The target is the bacterial UPF0102 protein CSB21_02265.

Target sequence: MNFFNKGLKAERFASGFLKKKGYKILETNFSSKFGEIDIIAKESDILCFIEVKYRKNRDFGLPEEFVDLRKQKKIIKTALYYLFVKNQDNINIRFDIVAVEKDLKGNFKARLIRNGFEADIE

Starting binder: EEEEKKEEGEDDKDDEITQKFFEEYFENYVDVLLLRPRPTQKSLFELLKELREEKEKFEEAANDPAELRRLVDEAKEARDESKKEAKEKEKEKQ

The predicted pose of the binder on its target:
């Protein structure tokens, strides 16, 4: 049994999963006074702000695809701050979700949801 | 003609004060955009462009606290107006 946080293991699994999907990881755990972003990565020319959701239990009653509007606003505000401090202009951005859970055999599984919110950004 | 160096010994204090005002401006300004149900990528980058231009105004006003306050208050007023409009639209839908 590891003493490490299971959330940390889920985030590391998500990073490896994304690398296999062709993402280039730029930062993990970006934090500001406005909020936090779990993973910032590029897929091709798209800068992706990625929320990692780890689900241990499926009977809490909320759909797993739910990202509450307040959380969405925090992520968007934090992403804007990131873009501002990095002087990033004219780059396509996207907000993705990586859902991490264990299957019936106890193995980590991940699912990528591109455009997890802000699906109509053009 | 004579050319003088502009560098003085108290820049750090003015930079810290200016940065605090700008962070207040940033939060109020971004909140206006986030009152929209679905901000577009275009509107996000238009906001960033405006914030960078406004940052220059804050740097130019570093020795003028009244101007720094005015800039922040303008953003706060815009946010408050946008909140009022959003609440009025909610009531009309009922």
């Amino acid at each position: 049994m590891n003493f490490f946080n299971k959330g940390l293991k889920a985030e590391r699994f998500a990073s490896g999963f994304l690398k296999k999907k062709g993402y280039k990881i730029l930062e993990t755990n970006f934090s500001s006074k406005f909020g936090e972003i779990d993973i910032i990565a590029k897929e091709s020319d798209i800068l992706c702000f990625i929320e990692v959701k780890y689900r241990k239990n499926r009977d809490f009653g909320l759909p797993e695809e739910f990202v509450d509007l307040r959380k969405q606003k925090k992520i968007i505000k934090t992403a804007l701050y990131y873009l501002f401090v990095k002087n990033q202009d004219n780059i396509n951005i996207r907000f993705d979700i990586v859902a991490v859970e264990k299957d019936l055999k106890g193995n980590f599984k991940a699912r990528l949801i591109r455009n997890g919110f802000e699906a109509d950004i053009e | 003609e004579e050319e003088e160096k502009k560098e003085e010994g108290e820049d750090d204090k003015d930079d810290e004060i200016t940065q605090k005002f700008f962070e207040e401006y940033f939060e109020n300004y971004v909140d206006v955009l986030l009152l929209r149900p679905r901000p577009t990528q275009k509107s996000l980058f238009e906001l960033l462009k405006e914030l960078r231009e406004e940052k220059e105004k804050f740097e130019e006003a570093a020795n003028d606290p009244a101007e720094l306050r005015r800039l922040v208050d303008e953003a706060k007023e815009a946010r408050d107006e946008s909140k009022k409009e959003a609440k009025e639209k909610e009531k009309e839908k009922q």

The structures and all effects on binding are a prediction model's presumably sensible estimates, and none was measured.

The first variant, K42Q+L51Y, changed a binder lysine with no steady contact and a leucine that rested on target F84, both in helix 2. It was a poorer predicted binder than the start. Y51 hydrogen-bonded to the target backbone at L80 and F84, but binder L44 lost target L80, so the larger ring may have disturbed nearby packing.

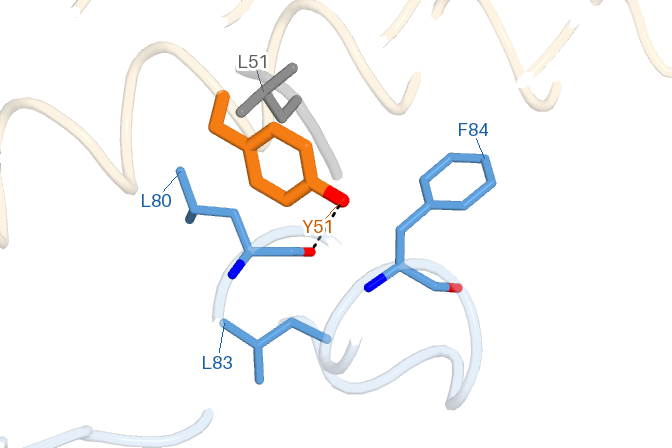
L51Y beside target L80, L83 and F84, with the old side chain gray, the new one orange and target residues blue. In every panel, a dashed line is a polar contact in that particular model; the discussion ignores those that don't recur across predictions.

R38W+R52W replaced a free loop arginine and one that lay against target F84, bonded to the L83 backbone and formed a salt bridge with D89. Predicted affinity fell. W38 reached target D120, but W52 only grazed F84 and N87. Losing the charge and hydrogen bond at position 52 was a plausible cost.

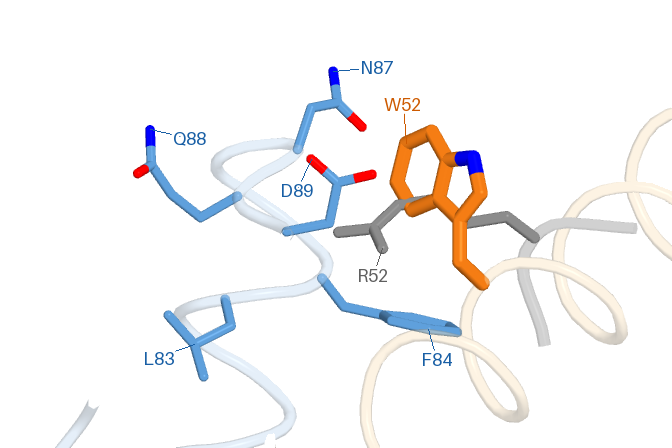
R52W near target L83, F84, N87 and D89.

In L34Q+L48Y, the old leucines had covered target I76 and K77 from helix 1, and L80, L83 and F84 from helix 2. The pair was predicted to weaken binding, and the model could not place the binder reliably. Either polar group might have suited these largely greasy surfaces badly.

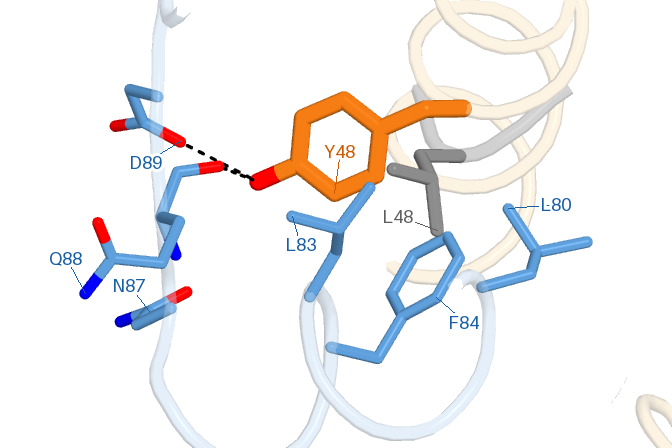
L48Y beside target L80, L83 and F84.

L48R+L51E put charges in place of two leucines that shared target F84. Predicted affinity fell sharply, and no dependable complex emerged. Burying charges against a hydrophobic patch probably cost too much in lost hydration.

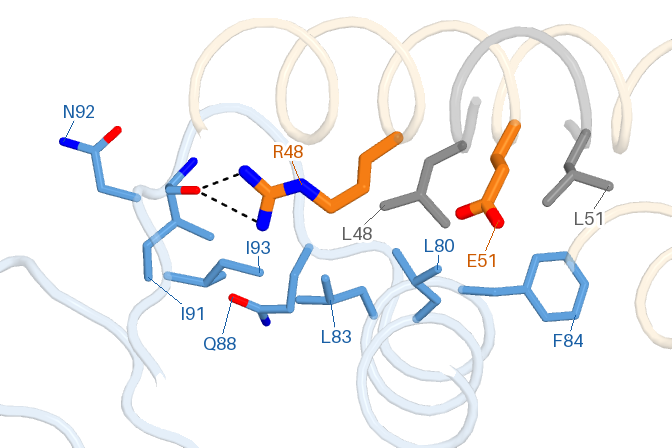
L48R+L51E around target L80, L83 and F84.

Q41E+L44I altered a glutamine that bonded to target N92 and touched I121, and a leucine lying on L80 and I93. It was predicted to be tolerated, without displacing the starting design. I44 kept both partners and added target L83, while E41 held no steady contact, suggesting that the glutamine's interactions were dispensable.

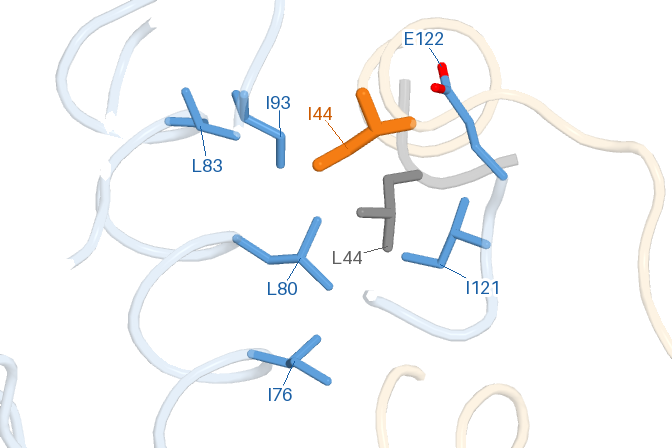
L44I among target L80, L83 and I93.

Next came F22Y+P39A, at a helix 1 phenylalanine resting on target F84 and a loop proline that brushed I121. This was a poorer predicted binder, with an uncertain placement. The added hydroxyl or a looser loop could have been responsible.

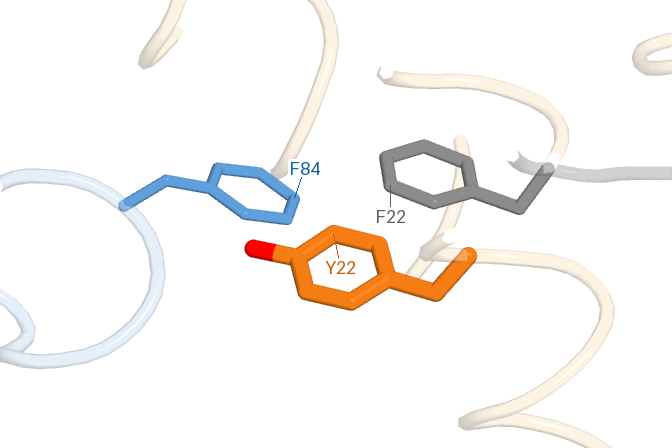
F22Y next to target F84.

F22H+F45Y changed the same phenylalanine and another, in helix 2, that met target I91. The combination was predicted to be damaging and gave no reliable arrangement. Both rings became more polar, which may have suited their hydrophobic partners less well.

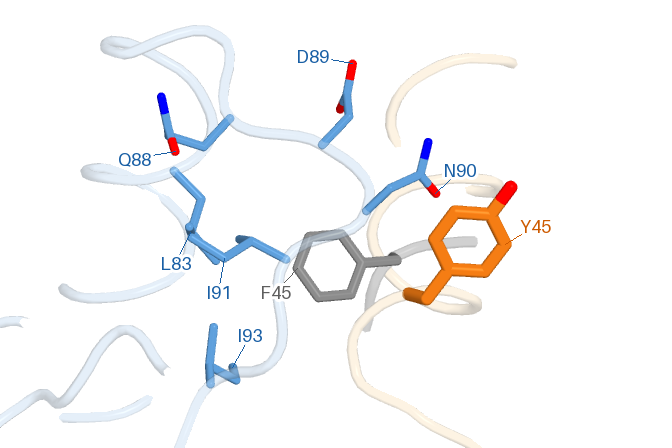
F45Y near target L83, D89 and I91, with the variant overlaid on the earlier pose.

F26Y+L44Y acted on a ring set against target F34, L80 and Y81, and on the leucine contacting L80 and I93. Predicted affinity hardly moved, and the variant was not kept. Y26 retained target F34 and Y81 and bonded to the backbone of K77 and Y81, while Y44 met I76 and I93. These contacts perhaps offset both residues' loss of L80.

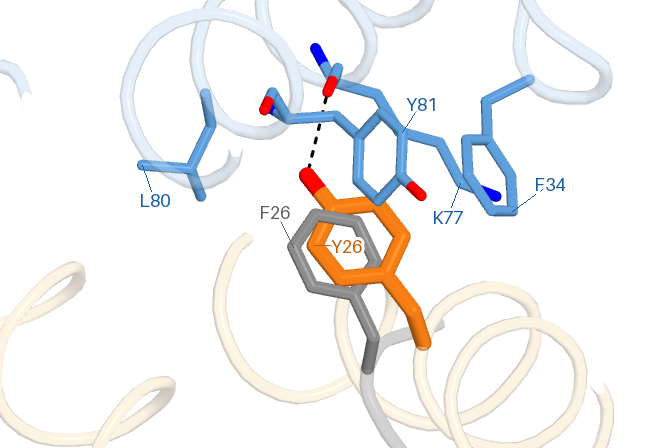
F26Y among target F34, K77, L80 and Y81.

E27D+F45I shortened a glutamate that touched target F34 and paired with K77, and removed the ring on I91. The changes were predicted to be neutral and were left behind. D27 preserved the salt bridge, which probably mattered more than its length. I45 only skimmed target D89 and I91, but new contacts from binder E23 and R52 may have compensated.

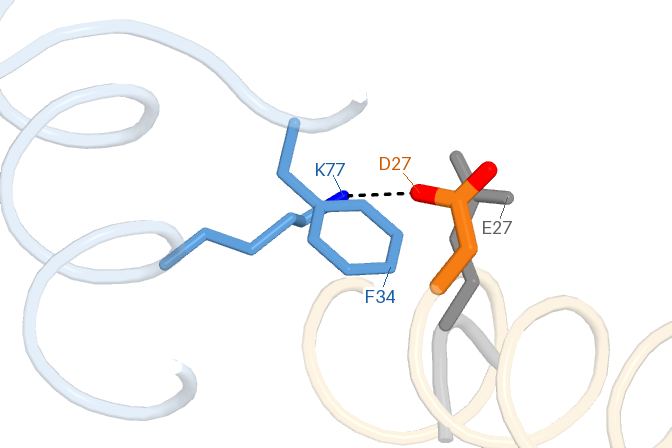
E27D beside target F34 and K77.

N28A+Q41S replaced a helix 1 asparagine with no steady target contact and the glutamine on target N92 and I121. This was a better predicted binder and became the current lead. Neither new residue held a steady contact, so the interface did not explain the gain. Alanine favors helices and serine can cap their starts, so a steadier binder fold was one possibility.

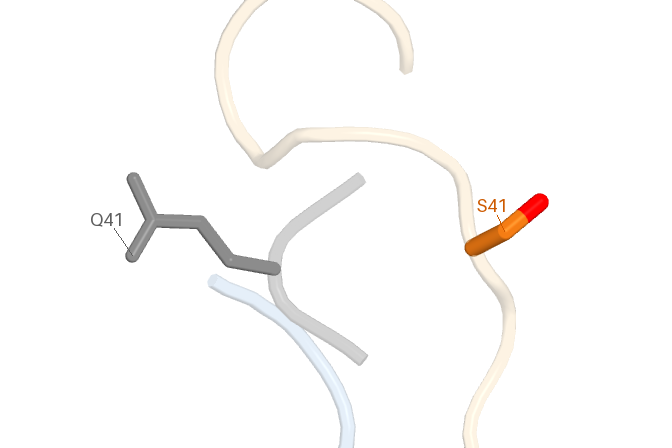
Q41S, with the old binder overlaid on the new pose and no target residue close enough to draw.

On that background, K42N+F45V changed the free lysine and the phenylalanine, which now touched target D89 and I91. Predicted affinity dropped. N42 stayed free and V45 scarcely reached D89. Valine may have been too small, although isoleucine had been tolerated with similarly sparse contact.

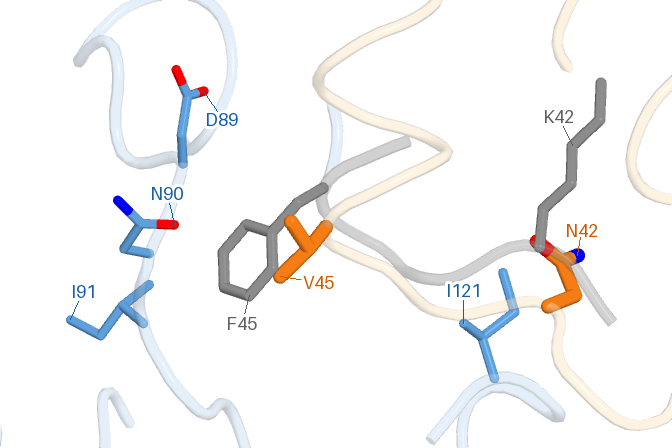
F45V+K42N near target D89, N90 and I91.

F22M+S43Y exchanged the helix 1 ring on target F84 and a helix 2 serine without a steady partner. It was predicted to weaken binding greatly. M22 still met F84 and Y43 found no partner, but the binder shifted, and its V30, F45 and L48 lost contacts with target L80, D89 and F84, respectively. The phenylalanine may have helped set the binder's orientation.

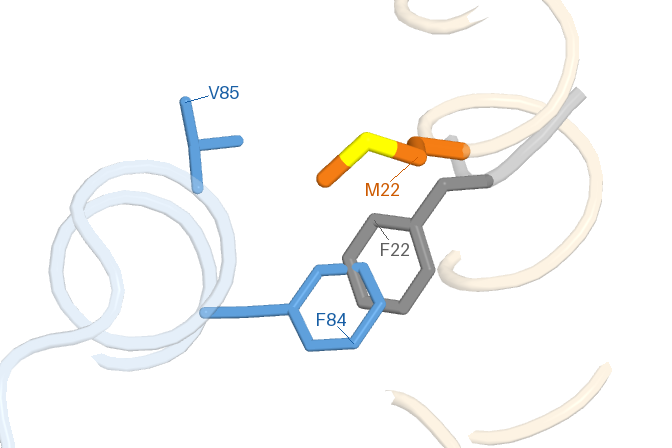
F22M near target F84 and V85, with the old binder overlaid on the new pose.

E23A+D31V removed two helix 1 acids, the first touching target K33 and hydrogen-bonding to Y81, the second paired with K77. The result was a much poorer predicted binder that could not be positioned with confidence. Charge complementarity with these lysines probably mattered, though the two losses could not be separated.

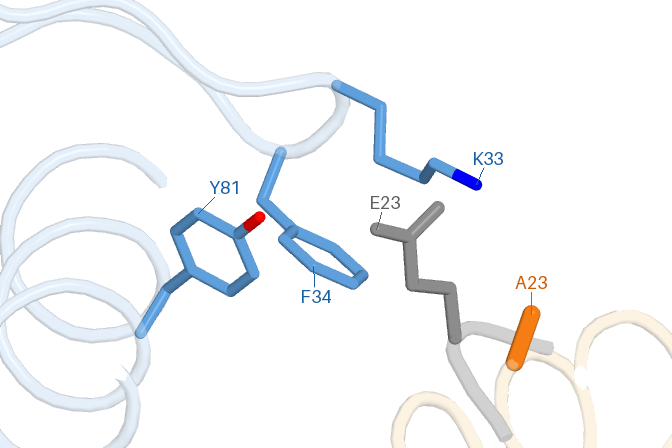
E23A near target K33, F34 and Y81.

K55E+L71Y reversed the charge of a helix 2 residue lying on target F84 and enlarged a helix 3 leucine with no steady target contact. Predicted affinity rose, and both substitutions entered the current lead. E55 still lay on F84, and Y71 made no steady contact. Binder F26, E27 and L34 gained packing on target F84, K77 and I76, respectively, while E23 lost its bond to Y81 and L44 lost I93. Helix 1 may have seated better, but the contacts singled out neither substitution.

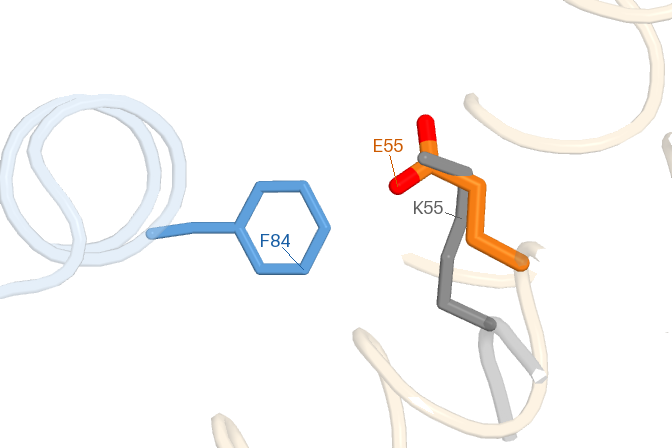
K55E beside target F84.

F26M+L51I changed the ring now contacting target F34, L80, Y81 and F84, along with the leucine on F84. It was predicted to be severely damaging, and the binding mode became uncertain. Since both replacements were hydrophobic, shape probably mattered, whether the flat ring at 26 or leucine's branching at 51.

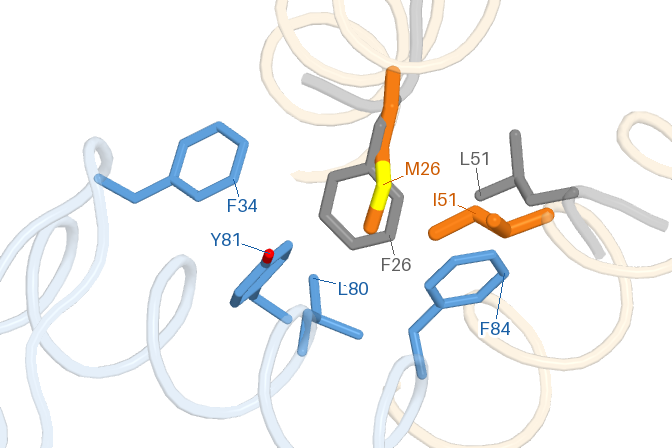
F26M+L51I among target F34, L80, Y81 and F84.

In P39L+L48M, the proline had rested on target D120 and I121, and the leucine on L83 and F84. Predicted affinity was essentially unchanged, so the current lead stood. L39 lost steady contact, whereas M48 kept both partners and added target L80 and D89. A flexible, nonpolar chain apparently fitted position 48.

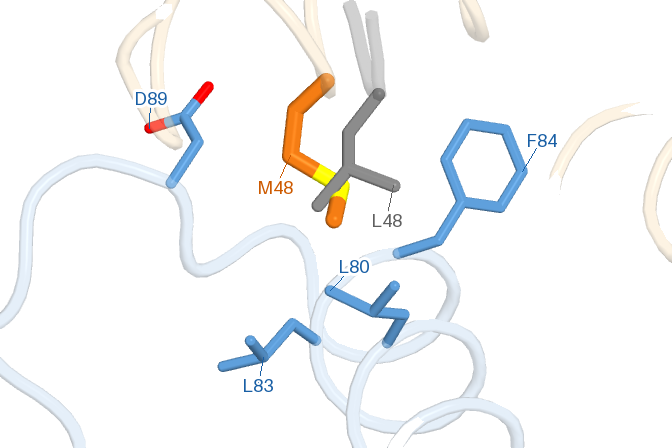
L48M among target L80, L83, F84 and D89.

K49R+R52K swapped two basic residues in helix 2. The lysine had no steady partner, while the arginine bonded to target N87 and the backbone of L83, F84 and Q88. The swap was predicted to strengthen binding and was carried forward. R49 formed a salt bridge with target D89, K52 kept its packing and backbone bond to F84, and binder P39 gained a backbone hydrogen bond with target E122. The new pairings may have outweighed the lost bonds.

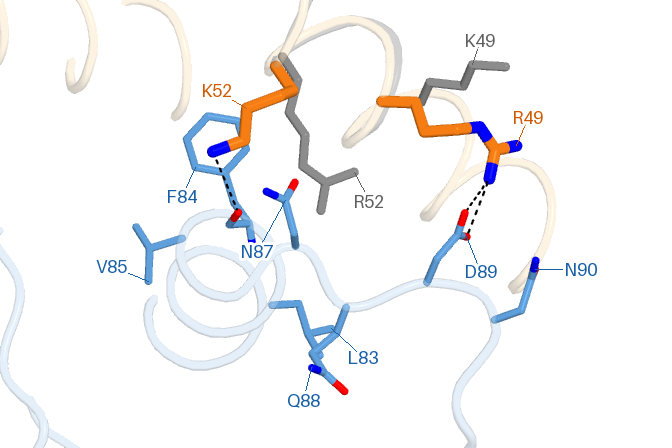
R52K+K49R near target F84, N87 and D89.

L44Y+L48F put rings in place of leucines touching target L80 and I121, and L83 and F84, respectively. Predicted affinity fell steeply. Both rings found contacts, including target L83, but binder P39 lost target I121 and E122, and binder F45 lost L83. Y44 had been tolerated in another setting, so crowding from F48, or from the two rings together, seemed likely.

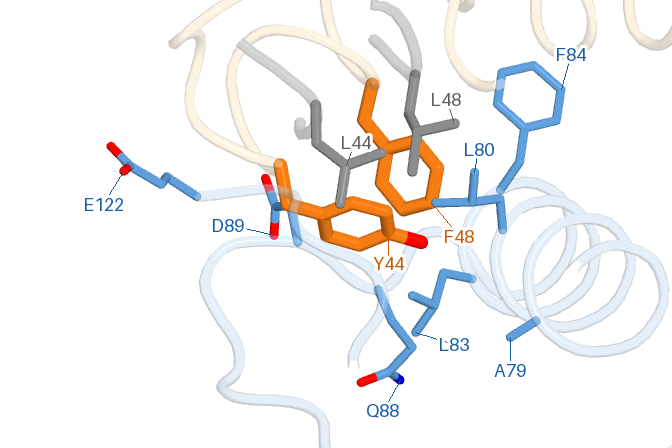
L44Y+L48F beside target L80, L83, F84 and D89.

E27A+L51A trimmed the glutamate on target F34 and K77 and the leucine on F84. It was a far poorer predicted binder, with no trustworthy placement. Alanine could supply neither the salt bridge nor the same hydrophobic cover, and either loss might have sufficed.

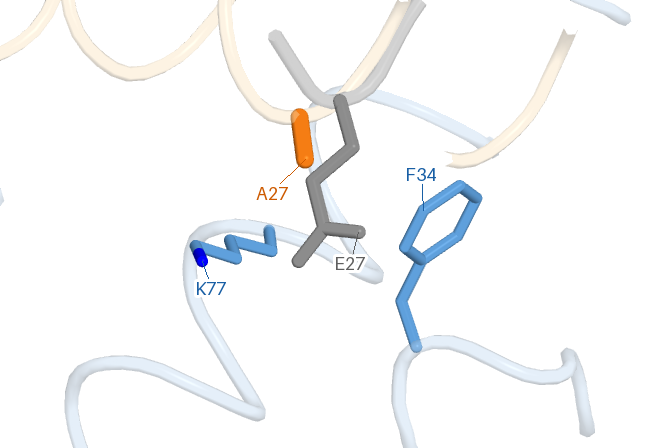
E27A beside target F34 and K77.

The best design overall carried N28A+Q41S+K49R+R52K+K55E+L71Y. It was a far better predicted binder than the start, with a confidently modelled interface.

Final binder: EEEEKKEEGEDDKDDEITQKFFEEYFEAYVDVLLLRPRPTSKSLFELLRELKEEEEKFEEAANDPAELRRYVDEAKEARDESKKEAKEKEKEKQ

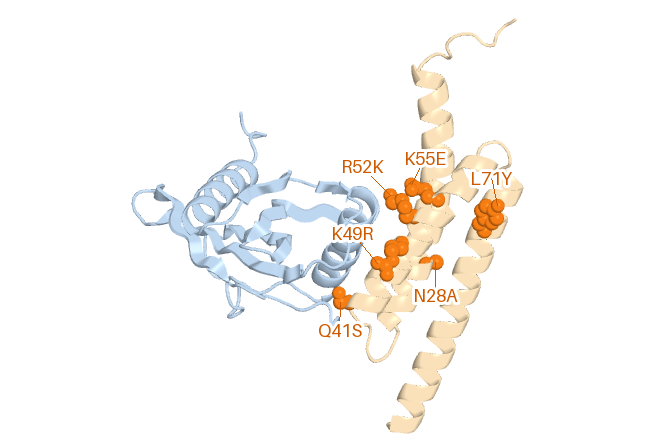
The whole final complex, with the target pale blue, the binder pale orange and side chains that differ from the start as orange spheres.

Because substitutions came in pairs, preferences at single positions remained inferences. The predictions favored hydrophobic cover over the target helix bearing I76, L80, Y81, L83 and F84, with F84 at the center. On the binder, that meant phenylalanine at 22, an aromatic ring at 26, leucine or methionine at 48 and leucine at 51, supported by V30, L34, a fairly adaptable hydrophobic residue at 44, and phenylalanine or isoleucine at 45.

Around this core, they favored acids at binder positions 27 and 31 facing target K77, arginine at 49 facing D89, and a basic hydrogen-bond donor at 52 near the F84 backbone. Binder P39 and S41 made backbone bonds with target E122, and A28, E55 and Y71 accompanied gains without a clear individual role. The predictions argued against charges in the hydrophobic core, rings at 48, 51 or 52, stripping the acids from helix 1, and replacing F22 or L51 even with similar residues.